# Nanobody design against a Wenzhouxiangella monooxygenase

The target is an antibiotic biosynthesis monooxygenase from Wenzhouxiangella sp. XN24, possibly a single domain of it. The site spans helices, strands and loops, mixing hydrophobic side chains with charged ones. Every complex described here is predicted, and every effect on binding is computed from the modelled interface rather than measured.

Target sequence: MFGLLGKIIALHGKREALARVLIDGVGGMPGCLSYIVAYDLQDEDALWVTEVWENKESHEASLSVPSVQDAISEGRSLIWTFGERFETTPVGGTVSARLRKAIRKDGPGETAVPMFTPR

Starting nanobody (VHH): QVQLVESGGGLVRPGGSLRLSCAASGSVGSIDWMGWYRQAPGKQRELVARILYSGITAYADSVKGRFTISRDNAKNAVYLQMNSLKPEDTAVYYCNAITNFLLIEEYWGQGTQVTVSS

Computed backbone of the complex, before any changes:
Amino acid sequence: MFGLLGKIIALHGKREALARVLIDGVGGMPGCLSYIVAYDLQDEDALWVTEVWENKESHEASLSVPSVQDAISEGRSLIWTFGERFETTPVGGTVSARLRKAIRKDGPGETAVPMFTPR
Amino acid sequence: QVQLVESGGGLVRPGGSLRLSCAASGSVGSIDWMGWYRQAPGKQRELVARILYSGITAYADSVKGRFTISRDNAKNAVYLQMNSLKPEDTAVYYCNAITNFLLIEEYWGQGTQVTVSS
Repeated sequence: MFGLLGKIIALHGKREALARVLIDGVGGMPGCLSYIVAYDLQDEDALWVTEVWENKESHEASLSVPSVQDAISEGRSLIWTFGERFETTPVGGTVSARLRKAIRKDGPGETAVPMFTPR
Repeated sequence: QVQLVESGGGLVRPGGSLRLSCAASGSVGSIDWMGWYRQAPGKQRELVARILYSGITAYADSVKGRFTISRDNAKNAVYLQMNSLKPEDTAVYYCNAITNFLLIEEYWGQGTQVTVSS
């Protein structure tokens, strides 16, 4: 497994739009096991992305998907700069069924992905 | 490997102009994002301007209207036109490039000194 943790600084006032683009555009890619976007509590322009992939190759392969390229290209225009970034080797963990229920609540029916669509 | 080579720094009087250049060399594909950072003594490095492969730009508020970033995608080069320079623009200016947005493979130049002084 391959993990990433990164901080992104949005253009002022654009953090919510950036979060939506990242969640909608990257979550649910083949080999993506987890994709969580969270707001930084100290900096109103900053967000954090926590990712888990089956392997580094599946993360790299997602860059070639046209719909991903389109979504990320939109997101790039909302970014001011990048903060800290860490690569990790995930060794285990669990995901609560409560998180999956929160994601499903707004859909007309059940979807397999993305699991972490914000409300 | 990617290497960034900066040029164009120097000493200039207040109100003057300089043009910084940075070219990427080595084994690279498309560079998604290029930018200029600066660091004054005792301060944190800060982004001054950045430009996407598509040509979309953004600037720090302190330089808006005075600085213009541009790029030549065929040459993998980025430029910073700095007009109406002020003493507070004095810093080491660093070129930065990201070759892969999702992997965030980041490269830095060695820096070029800009000094604005009478």

Numbering is sequential along each chain and follows no antibody scheme. At the start, the binder's CDR3 lies against target residues including Leu63, Ile72, Phe82 and Arg85. CDR1 and CDR2 meet the target between Arg76 and Phe82, while the framework covers target Trp80 and Thr81. Each design makes replacements in the incumbent, the best binder so far.

## Design 1: I104D

I104D, in CDR3, roughly matches the starting design in silico and is not kept. Isoleucine rests against target Phe82 and Arg85; aspartate gives up Phe82 and forms a salt bridge with Arg85. Neighbouring contacts also go, including the backbone hydrogen bond from binder Leu103 to Arg85, which may cancel the benefit of pairing charges.

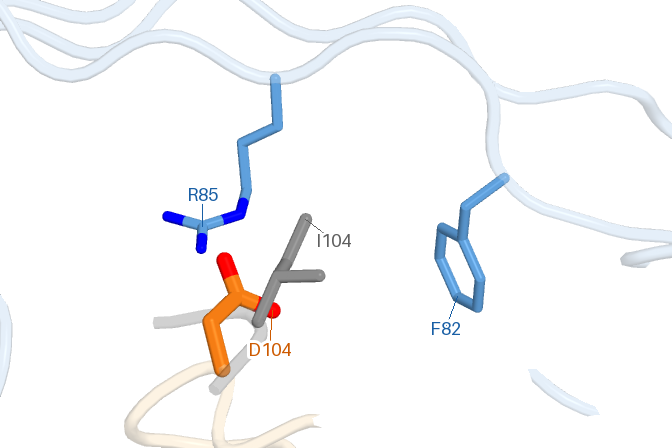
I104D beside target Phe82 and Arg85, with the old side chain gray, the new one orange and target residues blue. Here and below, any dashes link polar atoms that lie close in one sampled model; the text goes by what most predictions agree on, which may be fewer bonds.

## Design 2: L103R/I104V

The CDR3 pair L103R/I104V outperforms the start in silico and becomes the incumbent. Arg103 exchanges leucine's packing against target His59 and Leu63, and its backbone hydrogen bond, for a salt bridge with target Glu60. The smaller Val104 still touches target Arg85. The charge pair is a plausible source of the gain, but neither replacement is isolated here.

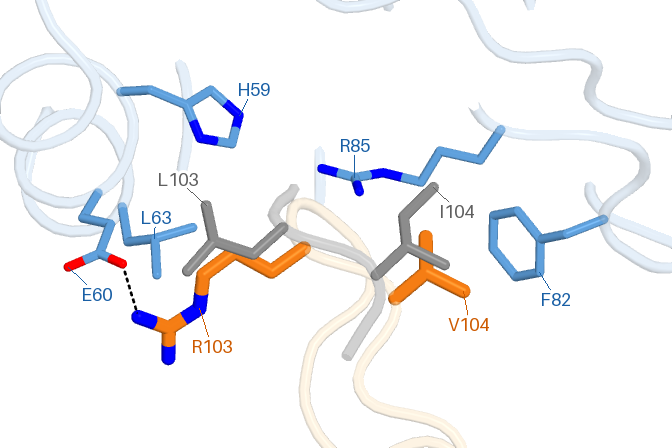
L103R/I104V with target His59, Glu60, Leu63, Phe82 and Arg85.

## Design 3: R50Y/I98Y

With R50Y/I98Y, in CDR2 and CDR3, the binder underperforms badly in silico. The incumbent's Arg50 hydrogen-bonds to the target backbone at Ser77 and Ile79, and its Ile98 leans on target Phe82. The variant cannot be placed reliably, and either tyrosine could be responsible.

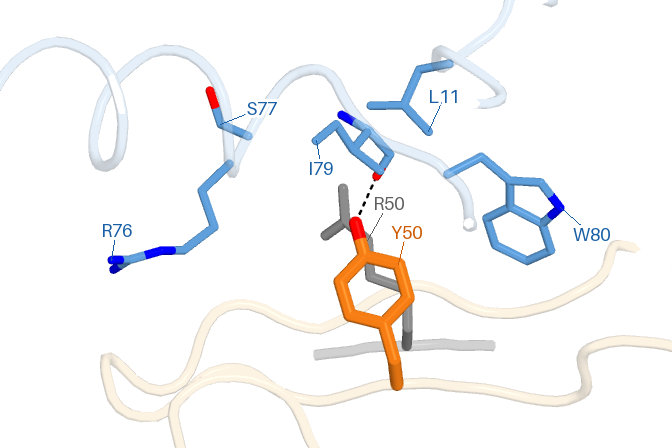
R50Y near target Ser77, Ile79 and Trp80.

## Design 4: L52M

L52M, in CDR2, underperforms the incumbent in silico. Leucine sits against target Arg76 and Ser77, whereas methionine yields no dependable binding geometry. Both are hydrophobic, so leucine's branched shape may matter.

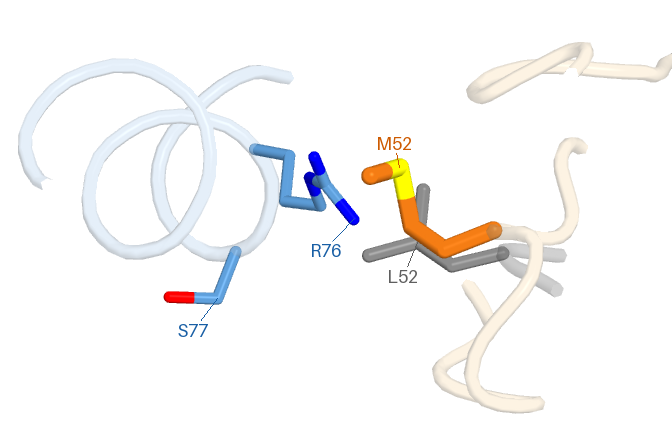
L52M beside target Arg76 and Ser77.

## Design 5: W33M

The CDR1 replacement W33M outperforms in silico and is carried forward. Both side chains only graze target Trp80 and Thr81. Elsewhere, binder Arg50 gains packing against Trp80, while binder Asp32 and Leu52 lose packing against target Arg76 and Ser77, respectively. These shifts do not clearly explain the gain.

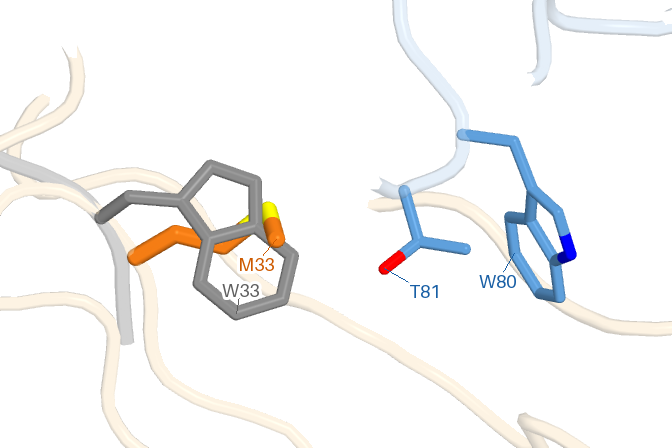
W33M beside target Trp80 and Thr81.

## Design 6: D32N

D32N, also in CDR1, underperforms by a wide margin in silico. Aspartate forms a salt bridge with target Arg76, and the asparagine variant has no trustworthy placement. Asparagine is similar in size but neutral, which points to the lost charge.

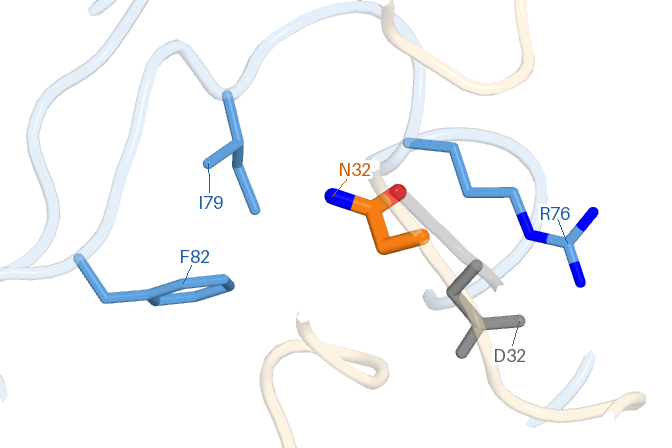
D32N with target Arg76, Ile79 and Phe82.

## Design 7: R103L

Restoring the original CDR3 leucine through R103L gives a design that greatly underperforms in silico. Arginine pairs with target Glu60 and lies along target Leu63; with leucine, the complex is uncertain. This suggests that the salt bridge matters in the present background, although the starting design docks without it.

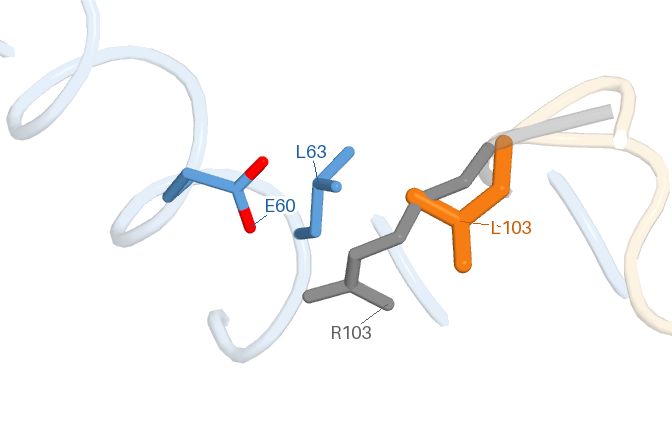
R103L laid onto the earlier design's pose, with target Glu60 and Leu63.

## Design 8: M34T/F101M

M34T/F101M, spanning CDR1 and CDR3, underperforms severely in silico. In the incumbent, Met34 has no consistent contact with the target, while Phe101 presses against target Arg76 and Phe82. No reliable complex emerges, so an effect on the binder's own fold cannot be separated from one at the interface.

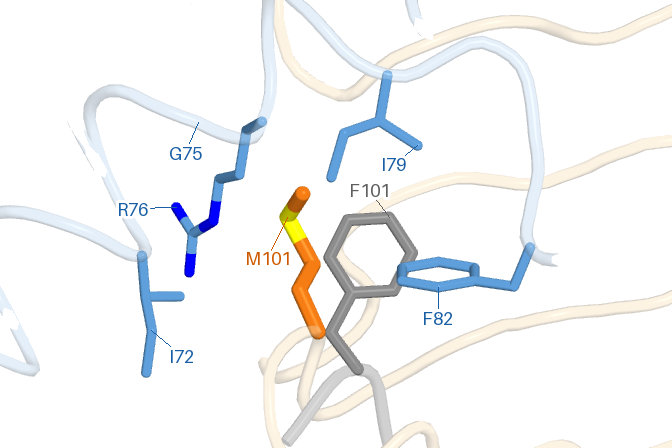
F101M among target Ile72, Arg76, Ile79 and Phe82.

## Design 9: A58V/V104L

A design carrying A58V/V104L, in CDR2 and CDR3, heavily underperforms in silico. Binder Ala58 fits against target Trp80, and Val104 against target Phe82 and Arg85. Both replacements add bulk, so crowding at either spot is possible, but the model is too uncertain to show it.

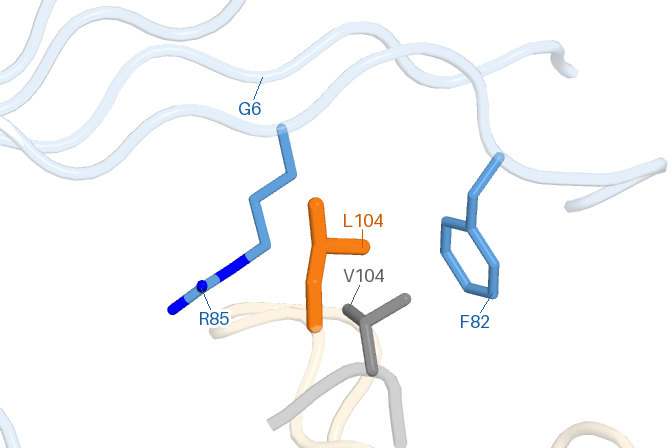
V104L with target Gly6, Phe82 and Arg85.

## Design 10: D32E

In CDR1, D32E underperforms the incumbent sharply in silico. Glutamate keeps the salt bridge with target Arg76, yet binder Ala60 loses its contact with target Trp80. Charge alone appears insufficient: the extra methylene may shift how the binder sits.

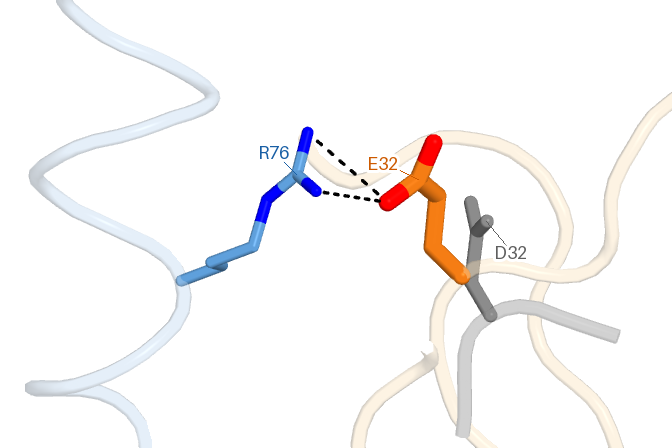
D32E beside target Arg76.

## Design 11: L52S

The CDR2 replacement L52S greatly underperforms in silico. Small, polar serine removes the hydrocarbon surface that rests on target Arg76, and no convincing arrangement is predicted. Together with L52M, this suggests a need for both hydrophobic bulk and a particular shape.

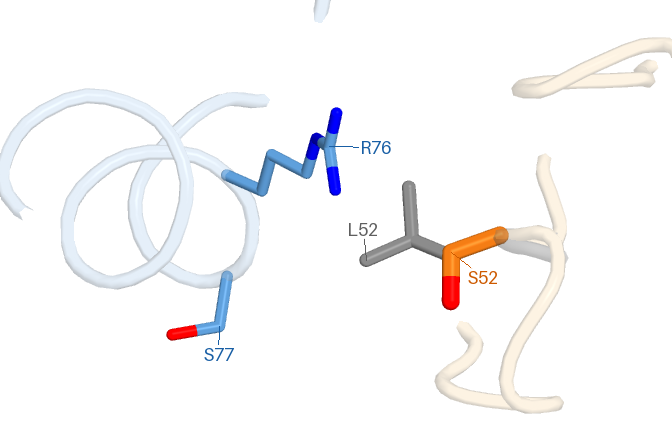
L52S laid onto the earlier design's pose, with target Arg76 and Ser77.

## Design 12: A58I

With A58I in CDR2, the design underperforms by a large margin in silico. Alanine's methyl group meets target Trp80, and isoleucine leaves the docking unresolved. There may be little room beside the indole ring, a reading that also fits the design containing A58V.

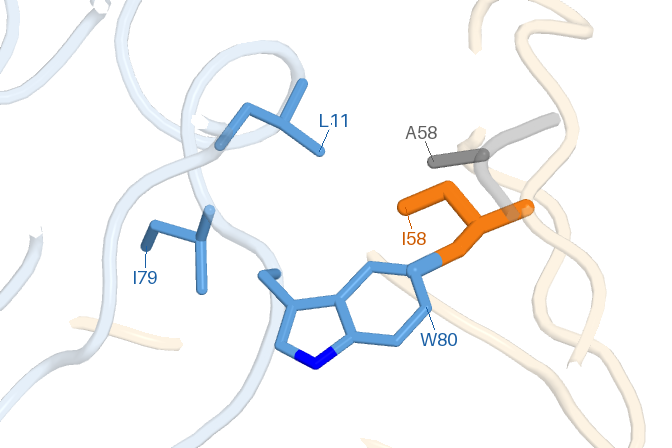
A58I near target Leu11, Ile79 and Trp80.

## Design 13: Y53D

Y53D, in CDR2, outperforms in silico and takes over as incumbent. Tyrosine makes no lasting target contact, whereas aspartate forms a salt bridge with target Arg76. A guanidinium group can engage several partners, so a second nearby acid, alongside binder Asp32, plausibly complements it better.

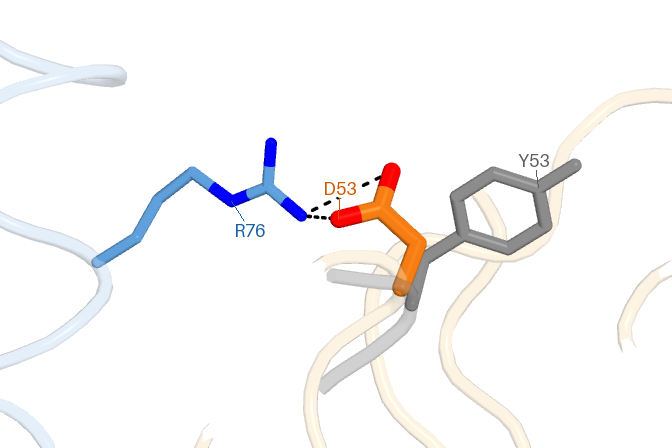
Y53D beside target Arg76.

## Design 14: R103Y

In CDR3, R103Y underperforms in silico. Tyrosine preserves the packing against target Leu63 but loses the contact and salt bridge with target Glu60. As with leucine, an uncharged side chain seems to do only part of arginine's job.

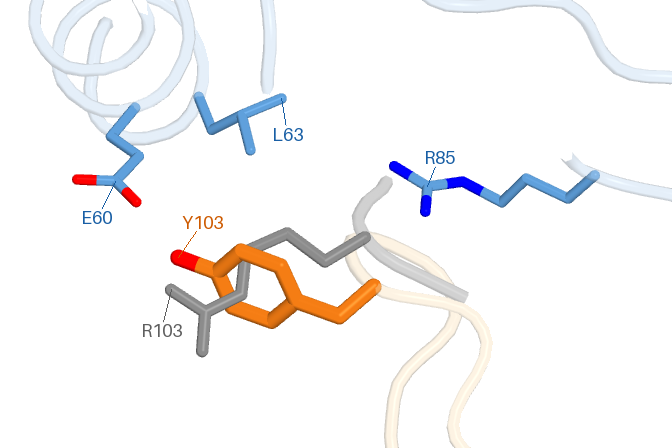
R103Y with target Glu60, Leu63 and Arg85.

## Design 15: D53W/Y59I

The CDR2 pair D53W/Y59I underperforms badly in silico. Trp53 merely brushes target Arg76, where aspartate makes a salt bridge, and position 59 scarcely reaches target Trp80 with either side chain. The lost charge pair is the likelier cause, though Y59I may contribute.

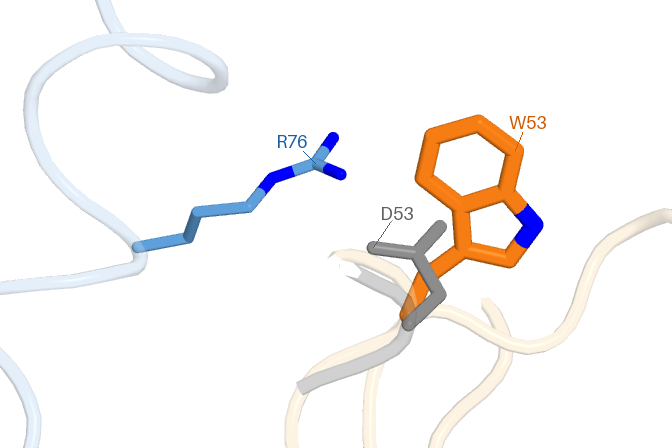
D53W beside target Arg76.

## Design 16: M33I

M33I, in CDR1, underperforms the incumbent in silico. Methionine now sits against target Phe82, which isoleucine hardly touches. A long, flexible chain may reach this ring more easily than either branched isoleucine or the original rigid tryptophan.

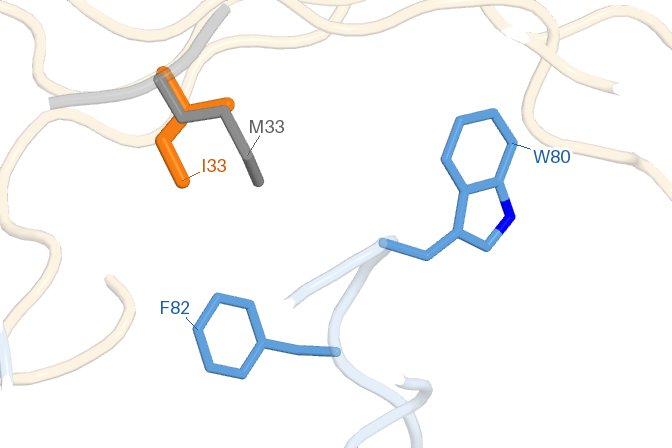
M33I near target Trp80 and Phe82.

## Design 17: R50Y

Made alone, the CDR2 replacement R50Y underperforms severely in silico. Arginine hydrogen-bonds to the backbone of target Ile79 and lies against target Trp80, a dual role that tyrosine probably cannot fill. The variant has no reliable placement, so R50Y could account for Design 3, leaving the effect of I98Y unknown.

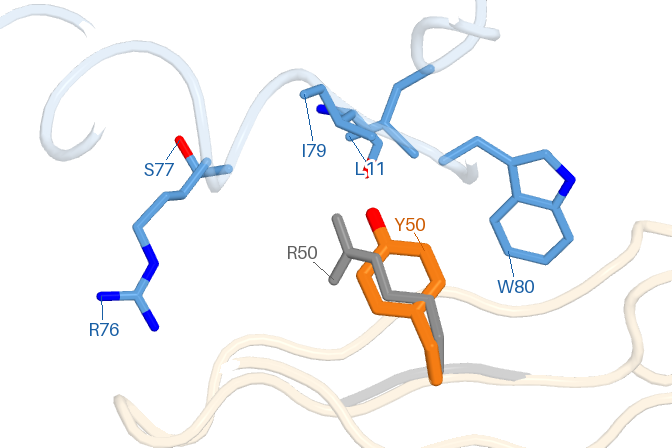
R50Y laid onto the earlier design's pose, with target Ser77, Ile79 and Trp80.

## Design 18: F101M

Made alone, the CDR3 replacement F101M outperforms in silico and is kept. Methionine retains the contacts with target Arg76 and Phe82 and trades target Ile72 for Ile79, perhaps because it adapts to this surface better than a rigid ring. This casts suspicion on M34T in Design 8, although that design also lacks Asp53.

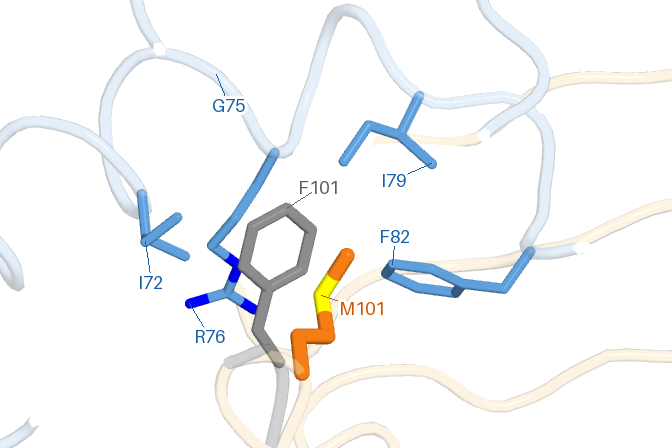
F101M among target Ile72, Arg76, Ile79 and Phe82.

## The final design

Design 18 is the best overall, carrying W33M/Y53D/F101M/L103R/I104V. It far outperforms the start in silico, and its interface is predicted with confidence.

Final sequence: QVQLVESGGGLVRPGGSLRLSCAASGSVGSIDMMGWYRQAPGKQRELVARILDSGITAYADSVKGRFTISRDNAKNAVYLQMNSLKPEDTAVYYCNAITNMLRVEEYWGQGTQVTVSS

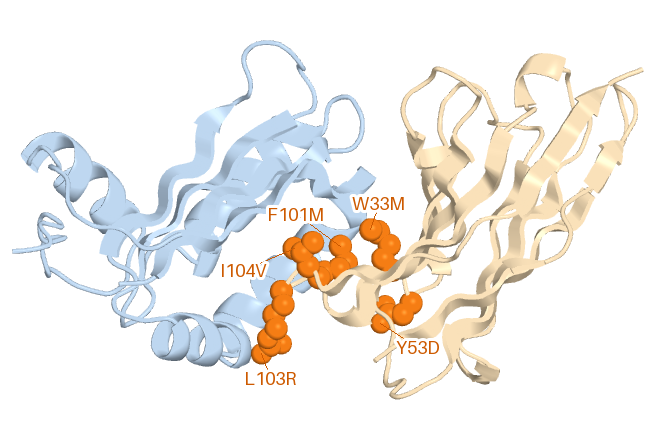
The whole final complex, with the target pale blue, the binder pale orange and side chains that differ from the start as orange spheres.

## What this target wants from a binder

The predictions favor complementary charges at two helical residues of the target. Glu60 is best met by arginine at binder position 103. Arg76 is best surrounded by aspartates at 32 and 53 and leucine at 52. In the final model, Asp53 supplies that salt bridge, while Asp32 makes a backbone hydrogen bond.

Around target Ile79, Trp80 and Thr81, the models favor arginine at binder position 50 and a small alanine at 58. The binder's framework residues Tyr37, Leu47 and Ala60 also contribute contacts but are untested. Target Phe82 is covered by flexible binder methionines at 33 and 101, with Ile98 and Val104 alongside, while binder Leu102 spans target Leu63 and Ile72.

On the binder, the predictions argue against removing the charge at 32, 50, 103 and probably 53, lengthening Asp32, or enlarging Ala58. They also caution against seemingly conservative hydrophobic replacements such as L52M and M33I, since shape and reach appear to count as well as chemical class.